# Shaping a minibinder against ABH7

A tryptophan sits in a loop of the alpha-ketoglutarate-dependent dioxygenase ABH7 from Aphidomorpha, and a 92-residue minibinder gathers side chains from two helices around it.

Target sequence: MFTGNLACKEIVLNQLFSASRLFHLNKLFSKSSSSIEHNILKSVDKSEYVRYKFPKCINNLVDIKLQQFDSSFTIVPDIVSVDEESRLIDEIEKSLKRLRYQHDHWDDAIHGYRETEIITWKDQNNSNVIQKLRNRVFAESITEQMQRVHVLDLCDKGYVKPHIDSIRFCGNIIAGLSLLSDSVMRLADEKHPDIYVVYALLPRRSLYIMKDSARYQYTHEILSDGAPSVFSDRQIVRERRVSIVMRNEPPVEAEK

Starting binder: MRRRGGGRPLNRREVERLFRRINRYLRNPEEATTREMERLMRLFLRLKHNVFPDQRRRLERVRARVREALYDFLEKNPDVRYLFFYKFRPSA

In silico complex, binder last:
């Protein structure tokens, strides 16, 4: 009979990126399915950078949601050197120097910002750094990388409102290199935004990698203020923050 | 709020003209050229900065139509998608 099995099967099929991946990790976890993200997790203390505001009760659903997020969101501190940051910023400034900070985005989504895109880096050292990051981030990507990177420059009071990147225009992997300032990303479950909240400290010269569950099921925002209460044990000072955002393309085979 | 966005504030007659111009572009969004889409986005920003308080609900309905038109245009025109990238935002 297909009663419960069909419902479980349909849920897995309808949530292929999140539920199917979690199911495989929990039921059939054994070997090299441990991704680059799993290896990164082994090398980084996530409690230092990622802090959960999830319900205290220990039940199967809360544990599943925590494991889903933890496997889908990674922070790699100190991924570029001070010199690499400096050279990236020097080239980026040539594109940004005549732009003013805007406080009135057409869709009201970002405040205190200016932005540009880069396809080709003039400084070969910068090109090499970005390619190295792309190789790490997209090693197992099924779709093509977007060749353009998005550069977002937030002034010290700038912020990004909660959103999920459009699934029409962005695939399952988003990564951002954070430069010049520490910042805090707040993520909230779209269906239960008051219940499942995550705070991620994004240190200067760090890379965040957001994929699958974190990319599709959680809104994300960049706070204008420094230290939310979950990081009261840290000195976080928000200044001008520049991010270099890398994405892959959405799936080509169509949802007809 | 009737400030920001450059230039002097518009009166109600001028704001109604912006609504009409934007609605004209929105009649056939599938036929928009890249230049026309750029102009639509500039007109919408100007409208947003000049709308009167009693027009806020009307503005939001127009914003939704503009968003749909922009996203449909970018989906159908991948070669020019990056010309709009820094004006393109995921939905909130």
């Amino acid at each position: 009979m297909f009663t419960g099995n069909l419902a479980c099967k349909e849920i897995v099929l309808n949530q292929l990126f999140s539920a199917s991946r979690l199911f495989h990790l929990n039921k059939l976890f054994s070997k090299s399915s441990s991704s680059i993200e799993h290896n990164i997790l082994k090398s980084v203390d996530k409690s230092e950078y990622v802090r959960y505001k999830f319900p205290k009760c220990i039940n199967n659903l809360v544990d599943i949601k925590l494991q889903q997020f933890d496997s889908s969101f990674t922070i790699v501190p100190d991924i570029v050197s001070v010199d690499e940051e400096s050279r990236l910023i020097d080239e980026i400034e040539k594109s940004l120097k005549r732009l003013r900070y805007q406080h009135d985005h057409w869709d009201d989504a970002i405040h205190g910002y200016r932005e540009t895109e880069i396809i080709t880096w003039k400084d070969q050292n910068n090109s090499n750094v970005i390619q190295k990051l792309r190789n790490r981030v997209f090693a197992e990507s099924i779709t093509e990388q977007m060749q353009r990177v998005h550069v977002l420059d937030l002034c010290d009071k700038g912020y990004v409102k909660p959103h999920i990147d459009s699934i029409r225009f962005c695939g399952n992997i988003i990564a951002g290199l954070s430069l010049l300032s520490d910042s805090v990303m707040r993520l909230a479950d779209e269906k239960h935004p008051d219940i499942y909240v995550v705070y991620a400290l994004l240190p200067r010269r760090s890379l965040y990698i957001m994929k699958d569950s974190a990319r599709y099921q959680y809104t994300h925002e960049i706070l204008s203020d420094g230290a939310p209460s979950v990081f009261s044990d840290r000195q976080i000072v928000r200044e001008r923050r520049v991010s270099i955002v890398m994405r892959n393309e959405p799936p080509v085979e169509a949802e007809k | 709020m009737r400030r920001r966005g450059g230039g002097r504030p518009l009166n109600r007659r001028e704001v109604e003209r912006l609504f009409r111009r934007i609605n004209r572009y929105l009649r056939n969004p599938e036929e928009a050229t890249t230049r026309e889409m750029e102009r639509l986005m500039r007109l919408f920003l100007r409208l947003k900065h000049n709308v009167f308080p009693d027009q806020r609900r009307r503005l939001e309905r127009v914003r939704a139509r503009v968003r749909e038109a922009l996203y449909d245009f970018l989906e159908k025109n991948p070669d020019v998608r990056y010309l709009f990238f820094y004006k393109f935002r995921p939905s909130a």

That tryptophan is the target's W106. Each variant below alters the parent, meaning the best binder so far, and is compared with it. All structures are modelled, and every rise or fall in binding is a model's judgment of the interface, not a measurement.

## 1. What does Y82→H do in helix 4?

Prediction: Computed binding goes up, and this variant becomes the parent. Histidine rests against the target's R148, as tyrosine did. Farther along, the binder's P90 meets target I110, and the backbone of binder A92 hydrogen-bonds to target S243. The smaller ring may let this tail settle differently.

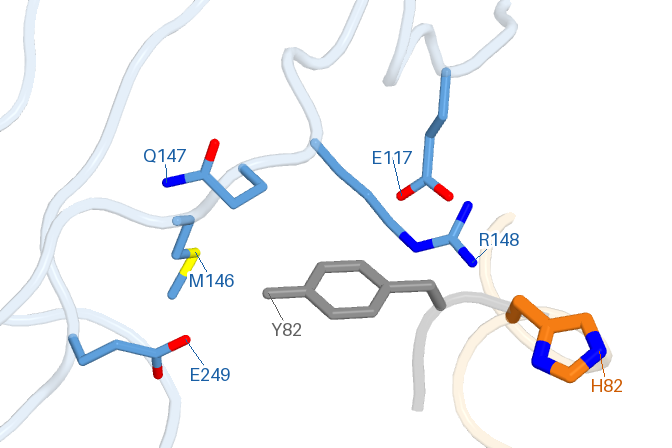
Y82→H near target R148, M146 and E117, with the old side chain in gray, the new one in orange and target residues in blue. Each close-up shows one of several predicted models, with close polar atoms joined by dashes; only those that persist from model to model count as bonds in the text.

## 2. How do Y71→I and Y86→T fare together?

Prediction: The pair lowers computed binding. In helix 3, isoleucine keeps tyrosine's contact with target F169 and also lies against R168. In helix 4, threonine only grazes target E115 and E117, where tyrosine packed against E115. The whole binder shifts as well, so neither change can be singled out.

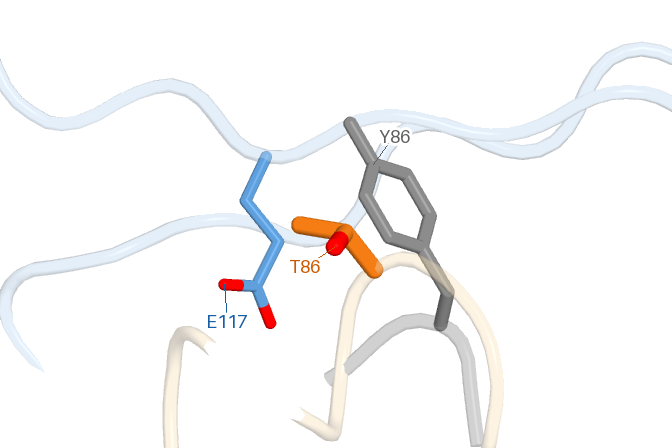
Y86→T beside target E117, with the old binder overlaid on the new pose.

## 3. What happens with S91→R in the tail?

Prediction: Computed binding holds about level, and the parent stays. Serine's hydrogen bonds to target D165 and R247 give way to packing against target A109, I110 and H163, plus a hydrogen bond to H163. Neighboring binder residues both gain and lose contacts, which suggests an even trade.

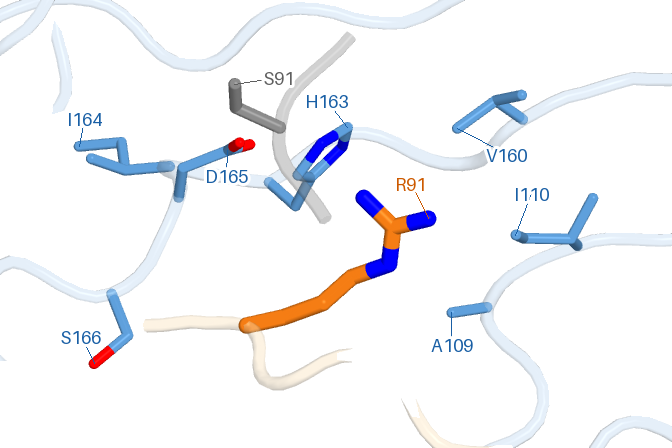
S91→R near target A109, I110, H163 and D165, with the old binder overlaid on the new pose.

## 4. What comes of pairing H49→N with R89→F?

Prediction: Up goes computed binding, and both changes carry forward. In helix 2, histidine's hydrogen bond and packing with target D104 dwindle to a glancing contact. In the tail, arginine's salt bridge to target D107 is exchanged for a ring lying against target S166 and F169. The binder's F85 also gains contact with target C170 and R247. Added packing is a plausible cause, though neither change is tested alone.

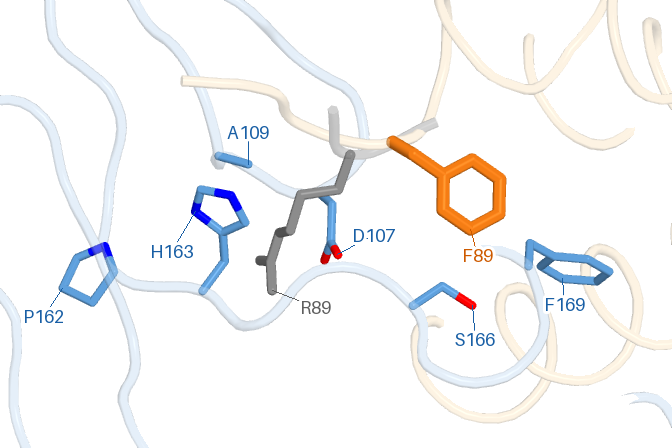
R89→F among target D107, S166 and F169.

## 5. Does F44→Y matter in helix 2?

Prediction: Computed binding goes down. Either ring sits against target W106, but the binder's R63 loses its hydrogen bond to that residue's backbone. The extra hydroxyl may disturb the arrangement around the tryptophan.

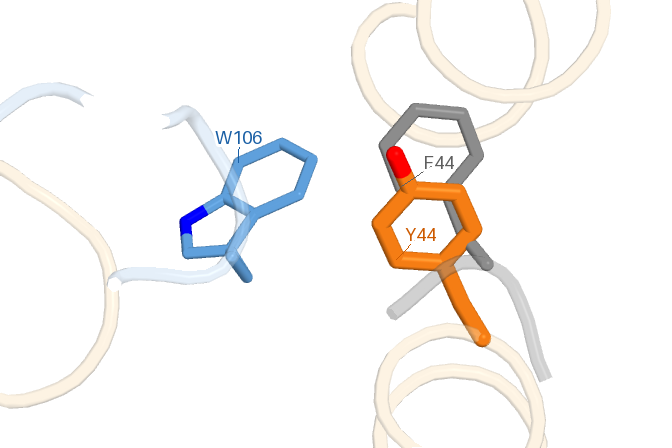
F44→Y next to target W106.

## 6. What about D72→Y in helix 3?

Prediction: There is little movement in computed binding, so aspartate stays. Its salt bridge to target R168 disappears, and tyrosine finds no lasting contact. The binder's E75 also pairs with that arginine, which may make the bridge dispensable.

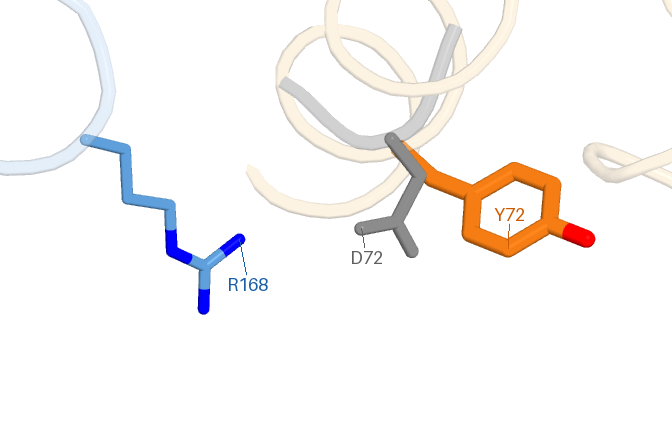
D72→Y shown with target R168.

## 7. Where do H82→L and A92→L lead?

Prediction: Together they send computed binding down. At the tail's tip, leucine keeps alanine's backbone hydrogen bonds and extends its packing from target I222 to V160, H163, M185 and H220. Meanwhile, the leucine in helix 4 hardly reaches target R148, and binder F85 loses target R247. Either change could be responsible, but the extra contacts at the tip do not make a better design overall.

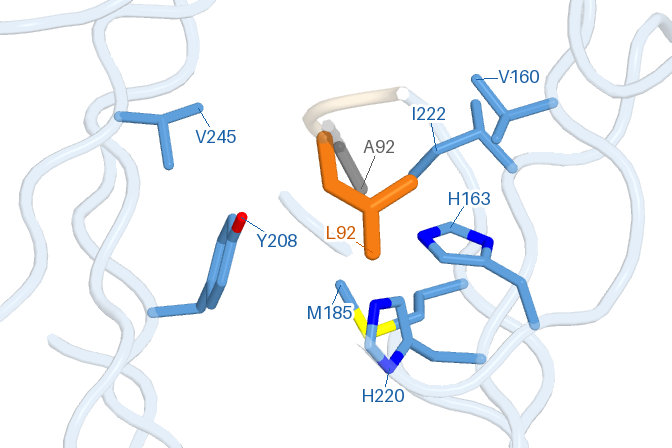
A92→L amid target V160, H163, M185, H220 and I222.

## 8. How does helix 2 take L45→V?

Prediction: Computed binding is essentially unchanged, and the parent keeps leucine. Valine packs against target W106, whereas leucine only brushes it and target D104 in this comparison. The closer contact brings no evident advantage.

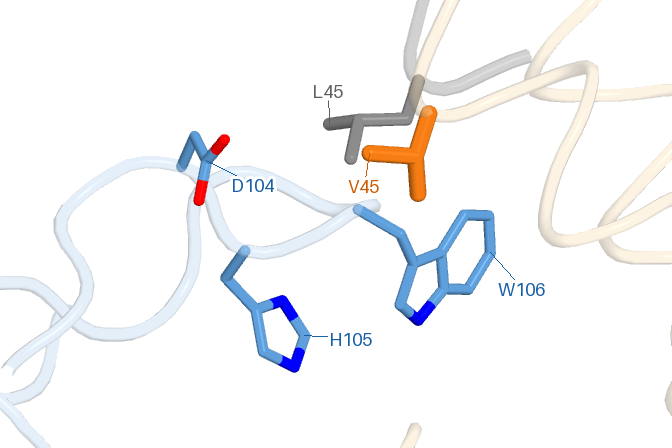
L45→V alongside target D104, H105 and W106.

## 9. What is the effect of L74→W in helix 3?

Prediction: It brings computed binding down. Both side chains touch target F169, but with tryptophan present, binder E75 loses its own contact with that ring, and binder A92 loses a backbone hydrogen bond to target S243. The bulky indole may displace its neighbors.

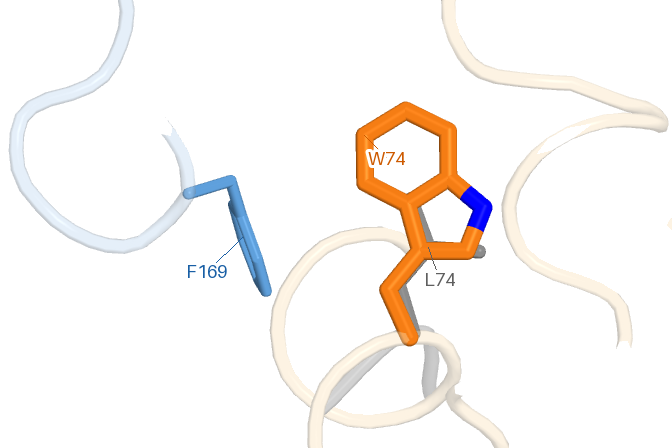
L74→W beside target F169.

## 10. What follows from R63→A in helix 3?

Prediction: Computed binding falls. Arginine hydrogen-bonds to the backbone of target W106, packs against W106 and D107, and forms salt bridges with D107 and D108. Alanine does none of this. A long, positive side chain appears well matched to this acidic loop.

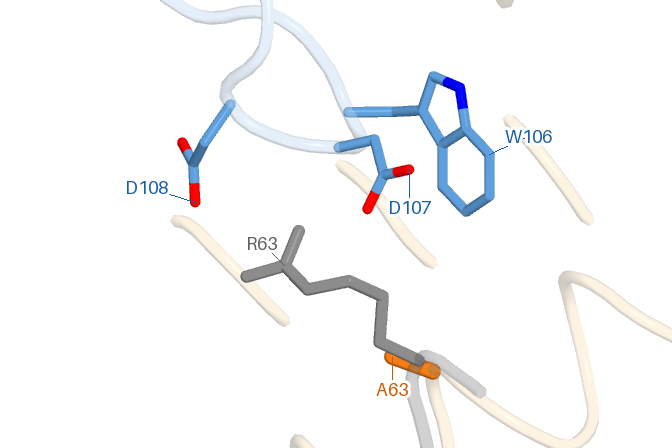
R63→A facing target W106, D107 and D108.

## 11. Does R4→E make a difference near the N-terminus?

Prediction: Computed binding stays about where it was, and the change is not kept. Arginine, in a binder loop, touches target D104, while glutamate has no stable partner. Since even reversing the charge has little effect, this contact is probably peripheral.

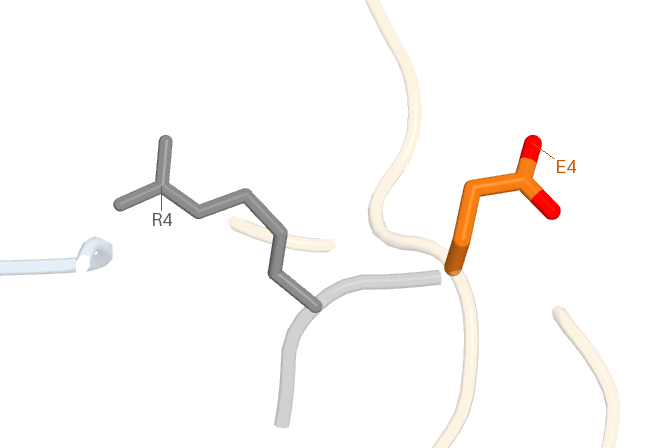
R4→E with the old binder overlaid on the new pose and no target residue near enough to draw.

## 12. How does F88→Y play out in helix 4?

Prediction: Computed binding rises, making this the new parent. Both residues lie against target W106 and hydrogen-bond to it through their backbone, so the contacts do not explain the gain. The same swap goes the other way at binder position 44, beside the same tryptophan.

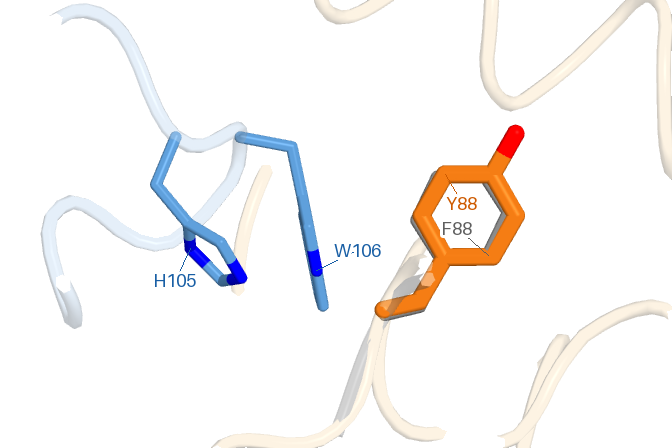
F88→Y by target H105 and W106.

## 13. What does F85→L do in helix 4?

Prediction: The result is roughly level computed binding, so phenylalanine remains. Its ring touches target F169, C170 and R247, while leucine keeps only F169. The binder's F89 also loses contact with target F169. Why these losses cost so little is not apparent.

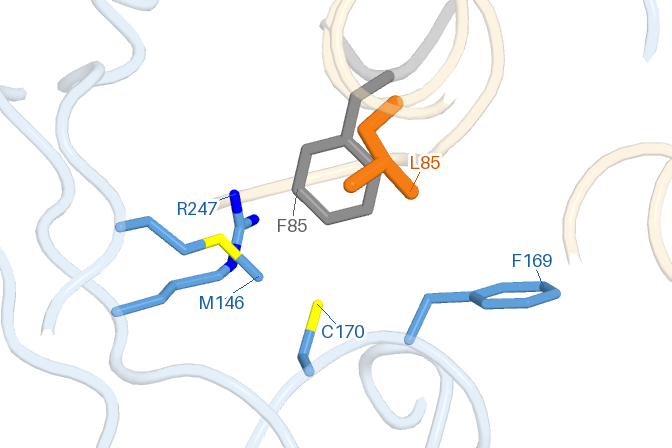
F85→L among target M146, F169, C170 and R247.

## 14. What happens with S91→A in the tail?

Prediction: Computed binding goes up, and alanine joins the parent. Before the change, serine hydrogen-bonds to target H150 and R247. Alanine gives up those bonds, stays against H150 and adds target V245. A hydroxyl must shed water to enter an interface, so a small nonpolar group may be the better bargain here.

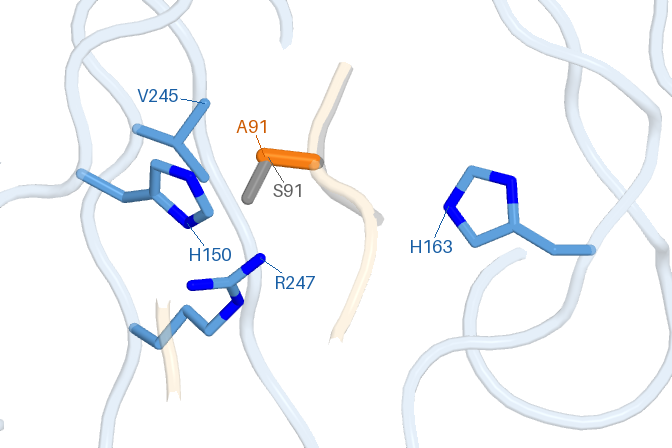
S91→A near target H150, V245 and R247.

## 15. How do G5→V and M41→I fare together?

Prediction: With this pair, computed binding drops. Position 5, in a binder loop, has no persistent target contact either way. In helix 2, isoleucine meets target W106 as methionine did. Binder V66 gains contact with that tryptophan while binder R63 stops packing against it, and binder A91 loses target V245. Branching at position 41 might rearrange the cluster, but replacing a flexible glycine could also matter.

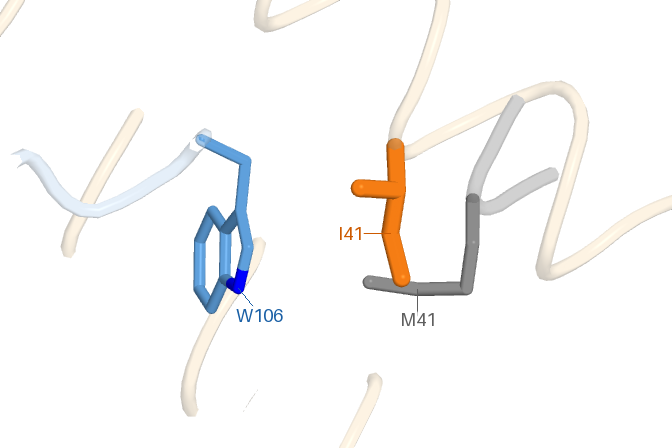
M41→I next to target W106.

## 16. What about Y86→K in helix 4?

Prediction: Computed binding goes down sharply. Lysine touches the same target residues as tyrosine, namely E115, T116, E117 and H150, and forms no salt bridge with either glutamate. These strands may prefer a broad, flat ring, an inference that also fits the decline of the variant containing Y86→T.

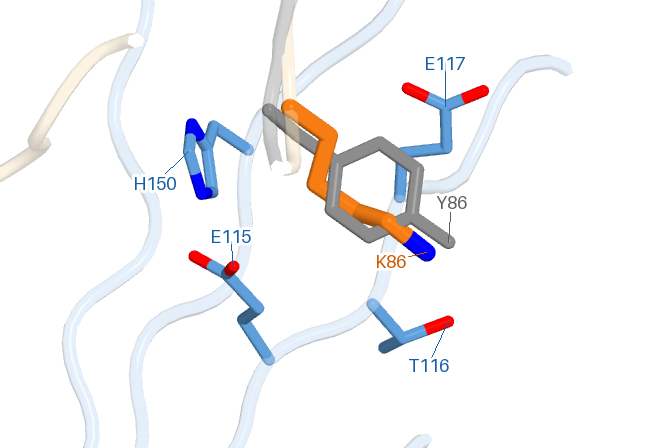
Y86→K against target E115, T116, E117 and H150.

## What the target wants

The best design is variant 14, which carries H49→N, Y82→H, F88→Y, R89→F and S91→A. Its computed binding is far above that of the start, and its interface is predicted with confidence.

Final binder: MRRRGGGRPLNRREVERLFRRINRYLRNPEEATTREMERLMRLFLRLKNNVFPDQRRRLERVRARVREALYDFLEKNPDVRHLFFYKYFPAA

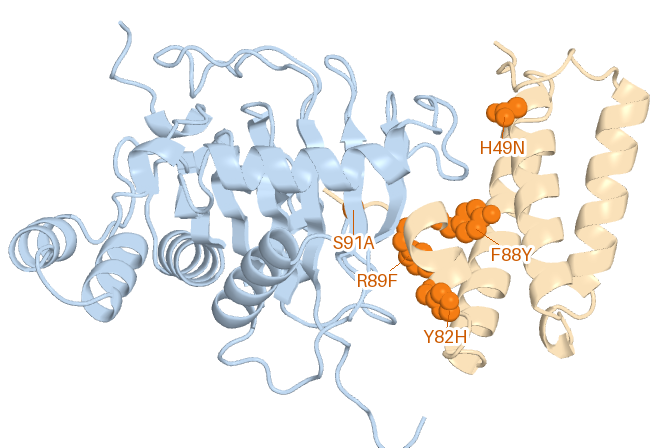
The final complex, with the target in pale blue, the binder in pale orange and side chains that differ from the start as orange spheres.

Around target W106, the predictions favor a largely hydrophobic cradle of binder M41, F44, L45 and Y88, with phenylalanine preferred at 44 and tyrosine at 88. Positive side chains complete it, as binder K48, R63 and R67 pair with target D107 and D108. Of those three, only R63 is tested directly.

Around target F169, the favored design places Y71, L74 and F89, though the evidence for F89 is shared with N49. Elsewhere, the predictions favor binder H82 against target R148, the ring of Y86 across the target's strands, and a small, nonpolar A91 beside target V245. Binder positions 4, 45, 72 and 85 tolerate the replacements tried.

Above all, the predictions argue against replacing the binder's Y86 with lysine, however inviting the nearby acids look. They also disfavor trimming its R63 to alanine, adding a hydroxyl to F44 and enlarging L74 to tryptophan.